# Editing a minibinder against a bacterial DinB-like protein

The surface the binder covered was a patchwork of helices and loops on a bacterial DinB-like domain-containing protein, with greasy stretches set among charged side chains.

Target: MAHVPRPVPGEIPAGYAVYADRVPAGEVDVLLERQGGHLAGLLAAIPEERGGFRYAPGKWSIKDLVGHLADTERIMAYRLLCVAREERTPLPGFEEDDYARAAQADARPLADLAEEFAAVRRSTLALVRGLAPGAWTRRGTVNGKQVSPADLAYVIAGHTIHHLEILQERYLGGGGLS

Starting binder, 78 residues: SDEKFEKLFEAFMNDKDFLKDMKEEFINGDEEERKKIKKILEKLKEKLKKKMEDGHGFEKEVQKLFQLNDLIEEVAEQ

In silico complex, binder last:
Amino acid sequence: MAHVPRPVPGEIPAGYAVYADRVPAGEVDVLLERQGGHLAGLLAAIPEERGGFRYAPGKWSIKDLVGHLADTERIMAYRLLCVAREERTPLPGFEEDDYARAAQADARPLADLAEEFAAVRRSTLALVRGLAPGAWTRRGTVNGKQVSPADLAYVIAGHTIHHLEILQERYLGGGGLS
Amino acid sequence: SDEKFEKLFEAFMNDKDFLKDMKEEFINGDEEERKKIKKILEKLKEKLKKKMEDGHGFEKEVQKLFQLNDLIEEVAEQ
Repeated sequence: MAHVPRPVPGEIPAGYAVYADRVPAGEVDVLLERQGGHLAGLLAAIPEERGGFRYAPGKWSIKDLVGHLADTERIMAYRLLCVAREERTPLPGFEEDDYARAAQADARPLADLAEEFAAVRRSTLALVRGLAPGAWTRRGTVNGKQVSPADLAYVIAGHTIHHLEILQERYLGGGGLS
Repeated sequence: SDEKFEKLFEAFMNDKDFLKDMKEEFINGDEEERKKIKKILEKLKEKLKKKMEDGHGFEKEVQKLFQLNDLIEEVAEQ
């Protein structure tokens, strides 16, 4: 278990706050671990033939969504690592739709994508749990904004909350919502 | 109208010069135009946040919200 300081309102850039603000009270590394288990359980219950399902034209398949989660977390964890290691070079953005297209996730087994995400999350947890306490408040430049490793850890968790909700509500049958 | 606003939002998301042009209109506008632009920027921010809550997008929407919020802060300073 690692104590990650919660981002202070107004100090985290607005685009990241949208995701970070979704993270409930508690230790974010515990949430990250629980999310990994939760997603693994949801994906294990999805038949392979369902993996290509899209709830509307132009939307990602379940496989695209899982691949996106893995890609985004790798990039966000790389940003987290760099900022924690005092990297002075500004870190670039990425084109997520290009990544999803190039990945061709529909051609892969859903179980394989789930296993990849689990590996990515385990790596993120090791990074988070291994940082020195003083590293959490360091600042680096990502997409032209000053961010801390704590900001990025909370964004990873909040982005995962977002996609878990979409997966459950729109792909797995969210009937009965009020 | 909501039609005009939807076109503004589409331009905001897809035209790289949109915020630059809004800033120039703000700088060159009178008090009434500046007030109108401030309202438009806040409406764009709220719609973008809803889009982020409702969709799969991440990096592009984050980048757009960074840029939009910077302009909102700039125009609030006058």

The binder presented its third and fourth helices and the loop between them. The helices lay against the target's P13 to Y19, the loop reached toward the target's M76 and H159, and the target's R79, E96, K145 and R170 supplied charges nearby.

All structures and binding outcomes here came from a prediction model, and none was measured in an experiment.

## Trial 1

The edits were E to Y at position 61 and D to W at position 70, and predicted affinity decreased sharply from the starting design. The model could no longer place the binder reliably. Binder E61 had sat uncomfortably near the target's like-charged E96, while binder D70 had formed a salt bridge with target K145. Losing that bridge or adding bulky rings may have outweighed any relief from repulsion.

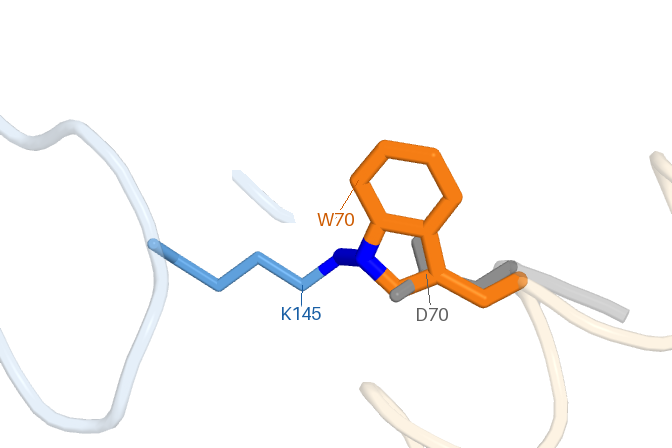
D to W at position 70 beside target K145, with the old side chain gray, the new one orange and target residues blue. Dashes in these pictures mark polar contacts in a single prediction; only those that persist from model to model count as bonds in the text.

## Trial 2

Changing E to S at position 53 and E to D at position 59 was predicted to diminish binding. Binder position 53 only grazed the target either way. The shorter D59 kept its links to target R79, F94, E96 and N143, though binder Q63 lost a hydrogen bond to N143. These small shifts left the cause unclear.

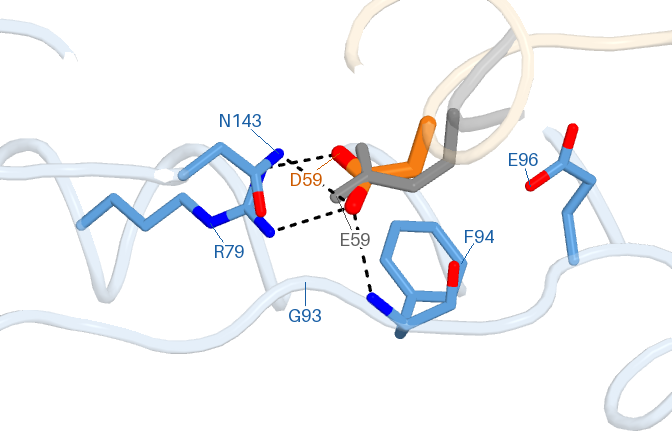
E to D at position 59, with target R79, F94, E96 and N143.

## Trial 3

With D to E at position 54 and H to E at position 56, predicted affinity held about level, so the starting design remained the running best. Binder position 54 kept its backbone hydrogen bond to target R170. In the loop, binder E56 still hydrogen-bonded to target Y55 and Y171, and gave up contact with H163 while gaining a bond to W60's backbone.

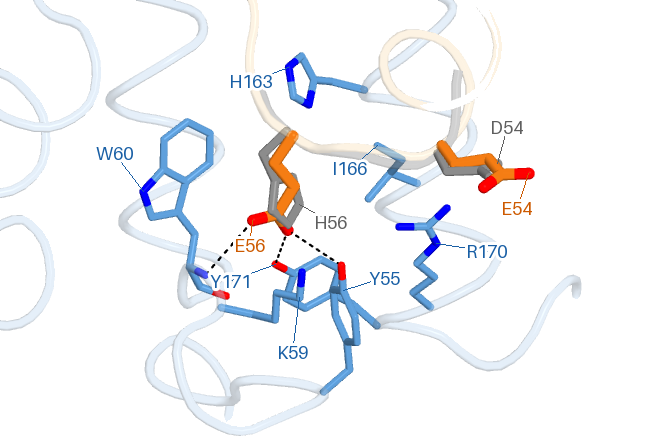
H to E at position 56 and D to E at position 54, with target Y55, W60, H163, R170 and Y171.

## Trial 4

This trial changed E to L at position 53, G to S at position 57 and Q to H at position 78. The modelled interface improved, and all three edits were carried forward.

Where binder E53 had merely brushed target H162, L53 nestled against target V18, Y19 and R22, a plausible home for a greasy side chain. Binder S57 kept the backbone hydrogen bond to target Y19, and position 78 still had no lasting contact. Binder D54 also gained a salt bridge to target R170, and the clash of charges at binder E61 disappeared. No single edit could claim the gain.

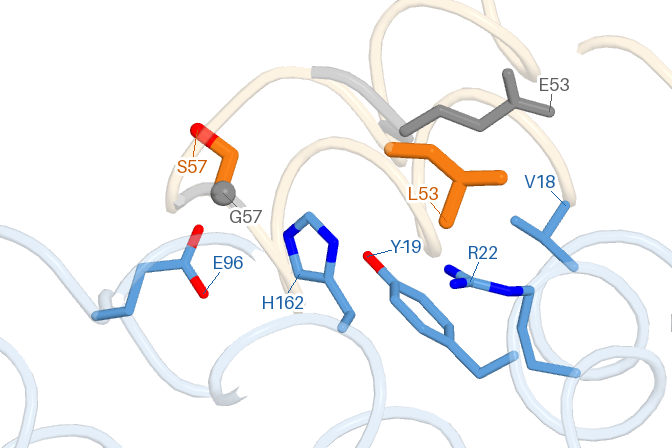
E to L at position 53 and G to S at position 57, with target V18, Y19, R22 and H162.

## Trial 5

Swapping L to M at position 65 and E to K at position 77 was predicted to boost binding, giving a new running best. Binder M65 rested on target A14 and G15 as leucine had, and position 77 made no stable contact before or after. The contacts did not explain the improvement.

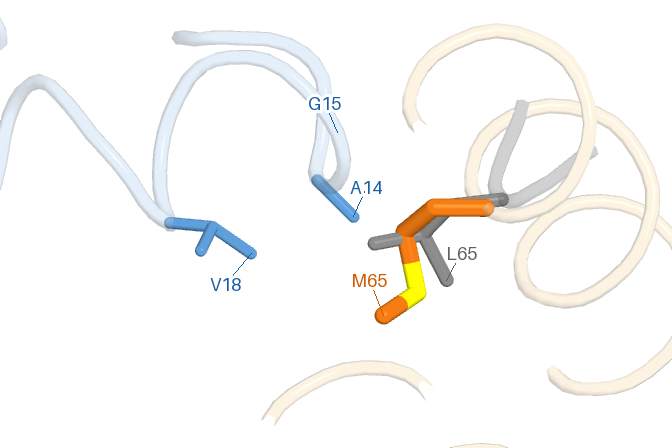
L to M at position 65, with target A14, G15 and V18.

## Trial 6

After D to K at position 54 and D to R at position 70, the binder was far less likely to bind, by the model. Its two aspartates had formed salt bridges with target R170 and K145. Both bridges vanished, and binder R70 put a positive charge beside K145. Reversing charges against these basic residues was the likely problem.

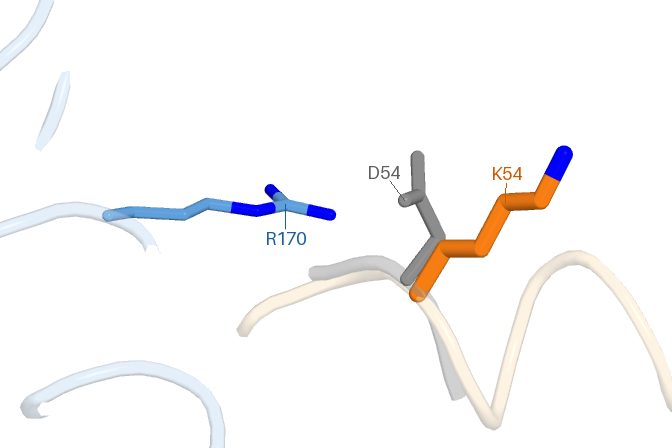
D to K at position 54, with target R170.

## Trial 7

The edits were V to I at position 62, M to S at position 65 and F to D at position 66, and the modelled interface deteriorated. Binder I62 kept valine's contacts, but the small S65 hardly reached target A14 and G15. Binder D66 traded the ring's contacts with target P13, Y16 and N143 for hydrogen bonds to the backbone of A14 and G15. Reduced nonpolar coverage was one possible cause.

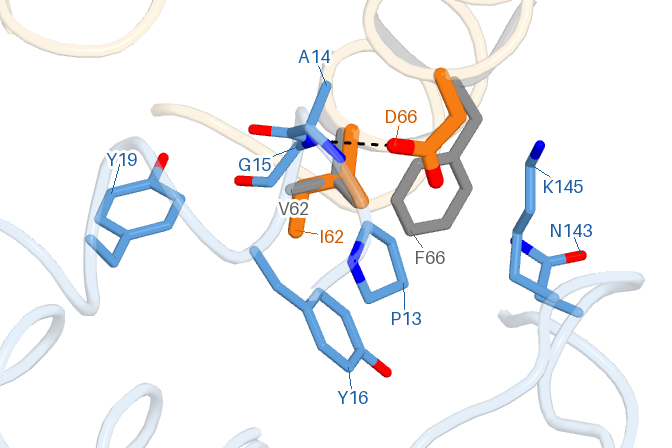
F to D at position 66 and V to I at position 62, with target P13 to Y16, Y19 and K145.

## Trial 8

Together, H to Q at position 56 and V to T at position 62 were predicted to be harmless but no real help, and were not kept. Binder H56 had by now settled against target K59 and W60; glutamine stayed there and added a hydrogen bond to W60's backbone. Binder T62 still touched target G15 and Y16 but lost Y19. Gains and losses may have cancelled.

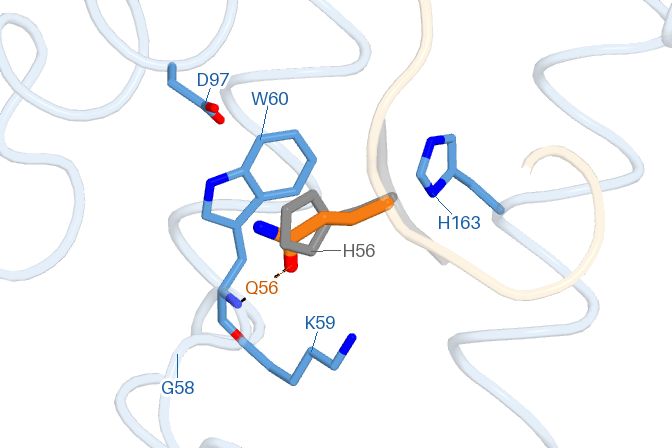
H to Q at position 56, with target G58, K59, W60 and H163.

## Trial 9

Changing L to M at position 53, E to A at position 59 and F to L at position 66 was predicted to be very harmful. No dependable binding arrangement emerged. The first and last edits stayed hydrophobic, whereas alanine removed binder E59's salt bridge to target R79 and its capacity to hydrogen-bond with N143. That made position 59 the leading suspect, though it was not tested alone.

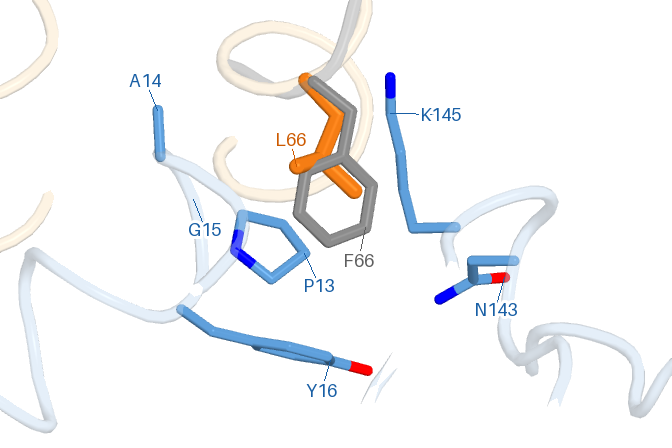
F to L at position 66, laid onto the earlier design's pose, with target P13 to Y16, N143 and K145.

## Trial 10

Predicted affinity decreased steeply with F to V at position 58 and K to R at position 60. Binder F58 had filled a pocket lined by target Y19, T72, M76, V155 and H159. Valine, presumably too short, reached none of them, and binder S57 and V62 also lost hold of Y19. Meanwhile, binder R60 did not keep lysine's salt bridge to target D97.

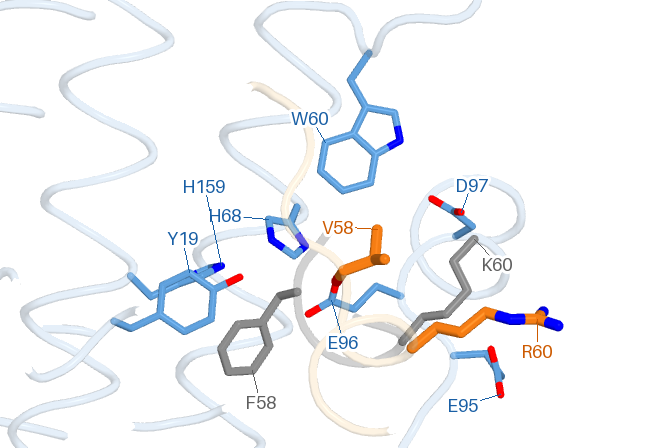
F to V at position 58 and K to R at position 60, with target Y19, E95, E96, D97 and H159.

## Trial 11

This trial combined H to D at position 56, E to N at position 59 and V to R at position 62. It was predicted to diminish binding greatly, and the binder's placement became uncertain. Binder N59 lacked the charge to pair with target R79, and R62 brought a long, charged chain where valine had fitted against target G15, Y16 and Y19. Any of the edits could have contributed.

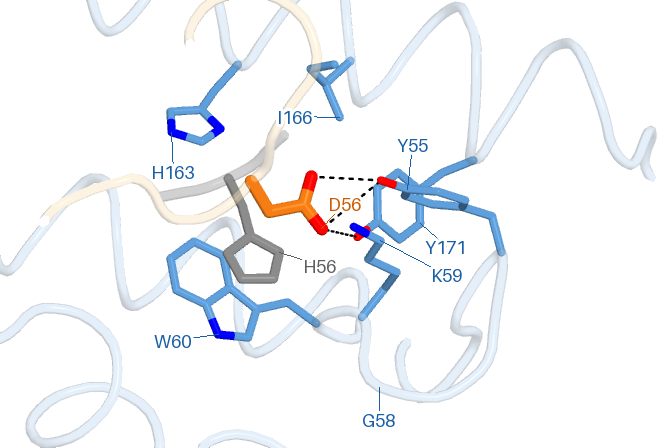
H to D at position 56, with target Y55, K59, W60, H163 and Y171.

## Trial 12

With D to L at position 54 and E to K at position 59, the modelled interface deteriorated severely, leaving no trustworthy arrangement. The binder lost the acids that had paired with target R170 and R79, and its new lysine would probably have repelled R79.

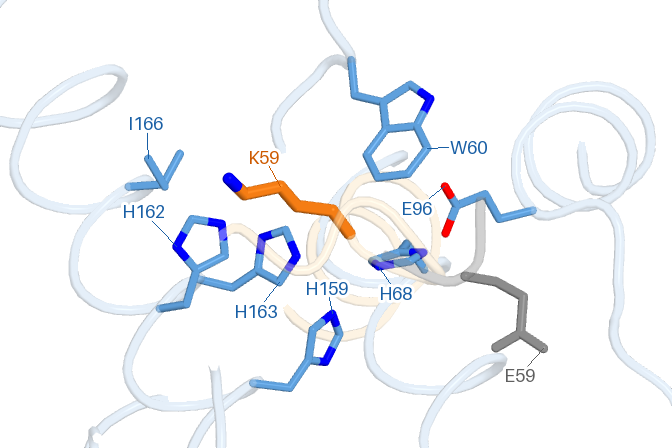
E to K at position 59, laid onto the earlier design's pose, with target W60, H68, E96, H159 and H162.

## Trial 13

The edits K to I at position 60 and M to Q at position 65 made the design much less likely to bind, by the model. Binder I60 only skimmed the target's acidic E95, E96 and D97, and the salt bridge to D97 was gone. Binder Q65 kept methionine's contacts with target A14 and G15, but was more polar. Either change might have mattered.

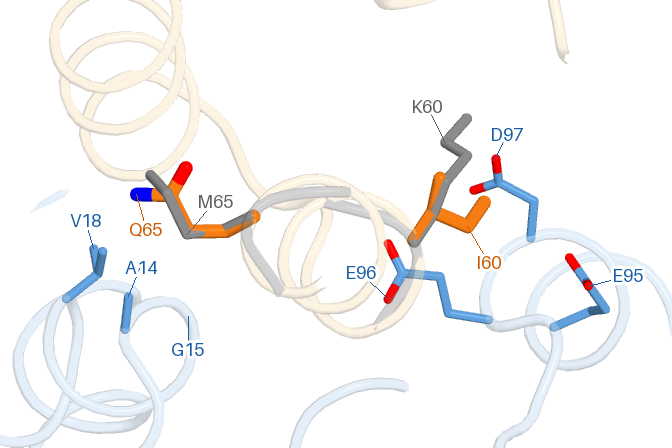
M to Q at position 65 and K to I at position 60, with target A14, G15, V18 and E95 to D97.

## Trial 14

Replacing neighbours, F to N at position 58 and E to K at position 59, was predicted to be highly harmful. The model could not settle on a position for the binder. The edits removed both the ring in the target's pocket and the acid facing target R79, probably undoing the core of the interface.

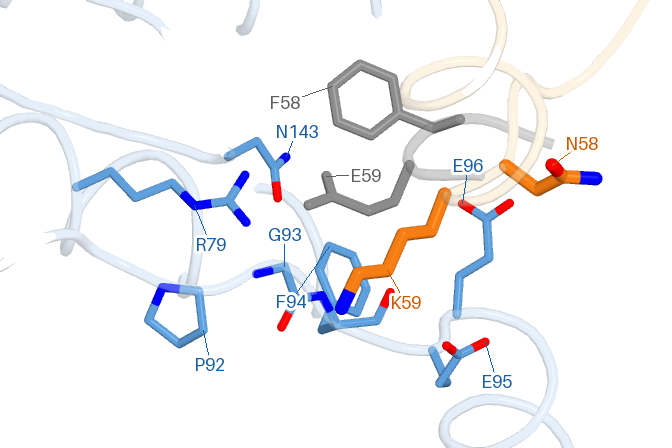
F to N at position 58 and E to K at position 59, laid onto the earlier design's pose, with target R79, F94, E96 and N143.

## Trial 15

Predicted affinity decreased with G to H at position 55 and V to A at position 62. Binder H55 kept the backbone hydrogen bond to target H162, while A62 lost target Y19. Threonine had also lost Y19 in trial 8 without an overall penalty, so alanine's smaller size or the loss of glycine's flexibility seemed likelier explanations.

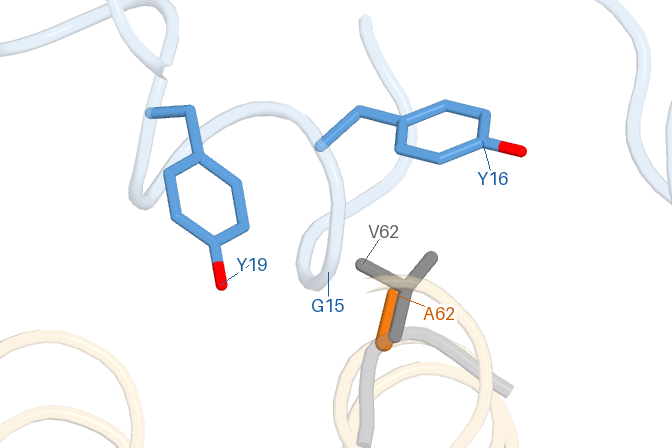
V to A at position 62, with target G15, Y16 and Y19.

## Trial 16

Changing H to Q at position 56 and F to N at position 66 was predicted to be helpful, and this became the running best. Binder Q56 again added a hydrogen bond to the backbone of target W60. Binder N66 gave up the ring's broad contact, hydrogen-bonded to the backbone of target A14 and G15, and still touched K145. Binder M65 now reached target V18 too.

Aspartate had made the same bonds in trial 7, so that loss may have come from its charge or its companion edits.

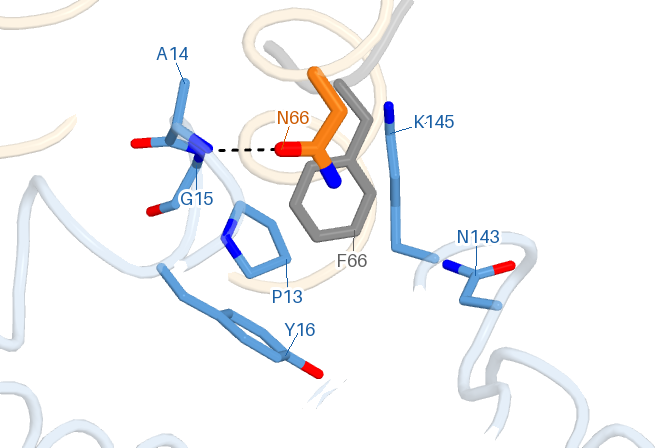
F to N at position 66, with target P13 to Y16, N143 and K145.

## Trial 17

With D to E at position 54 and E to D at position 59, the modelled interface deteriorated markedly, although both charges were preserved. Binder E54 had a backbone hydrogen bond to target R170 in place of the salt bridge. That bridge had not yet formed in trial 3, perhaps explaining why the edit was tolerated there. Binder D59 kept most contacts, including target R79, yet as in trial 2 it accompanied a decline.

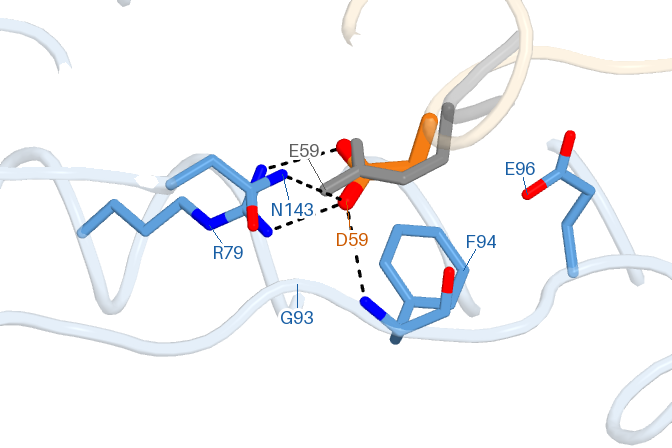
E to D at position 59, with target R79, G93, F94, E96 and N143.

## What the predictions favored

The overall best came from trial 16. It combined the edits of trials 4, 5 and 16, had a confidently modelled interface, and was predicted to bind far better than the start.

Final binder: SDEKFEKLFEAFMNDKDFLKDMKEEFINGDEEERKKIKKILEKLKEKLKKKMLDGQSFEKEVQKMNQLNDLIEEVAKH

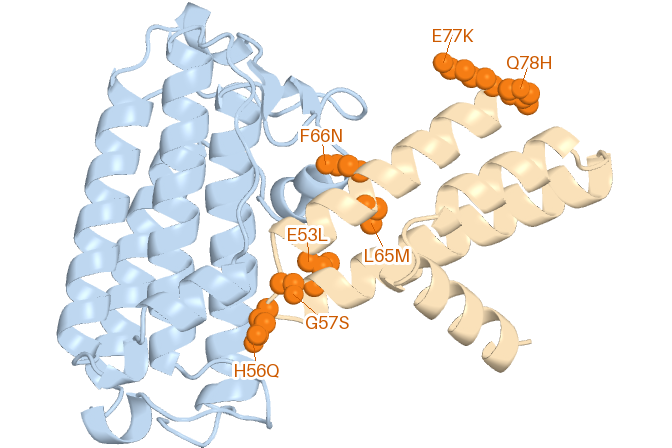
The final complex, with the target pale blue, the binder pale orange and side chains that differ from the start as orange spheres.

Edits always came in groups, so single-position lessons remain inferences. At the center, the predictions favored a large hydrophobic ring at binder position 58 for the target's Y19 and M76 pocket, and glutamate at 59 facing target R79. Around these, they favored aspartates at binder positions 54 and 70, opposite target R170 and K145. Lysine at 60 also looked worth keeping, although its bridge to target D97 was absent from the final model.

Along the target's A14 to Y19, the favored binder residues were nonpolar: M52, L53, V62 and M65. Neutral amides suited binder positions 56 and 66, where they could hydrogen-bond to the target's backbone.

The predictions argued against shrinking binder F58, shortening or neutralizing E59, and placing positive charges opposite the target's R79, K145 or R170.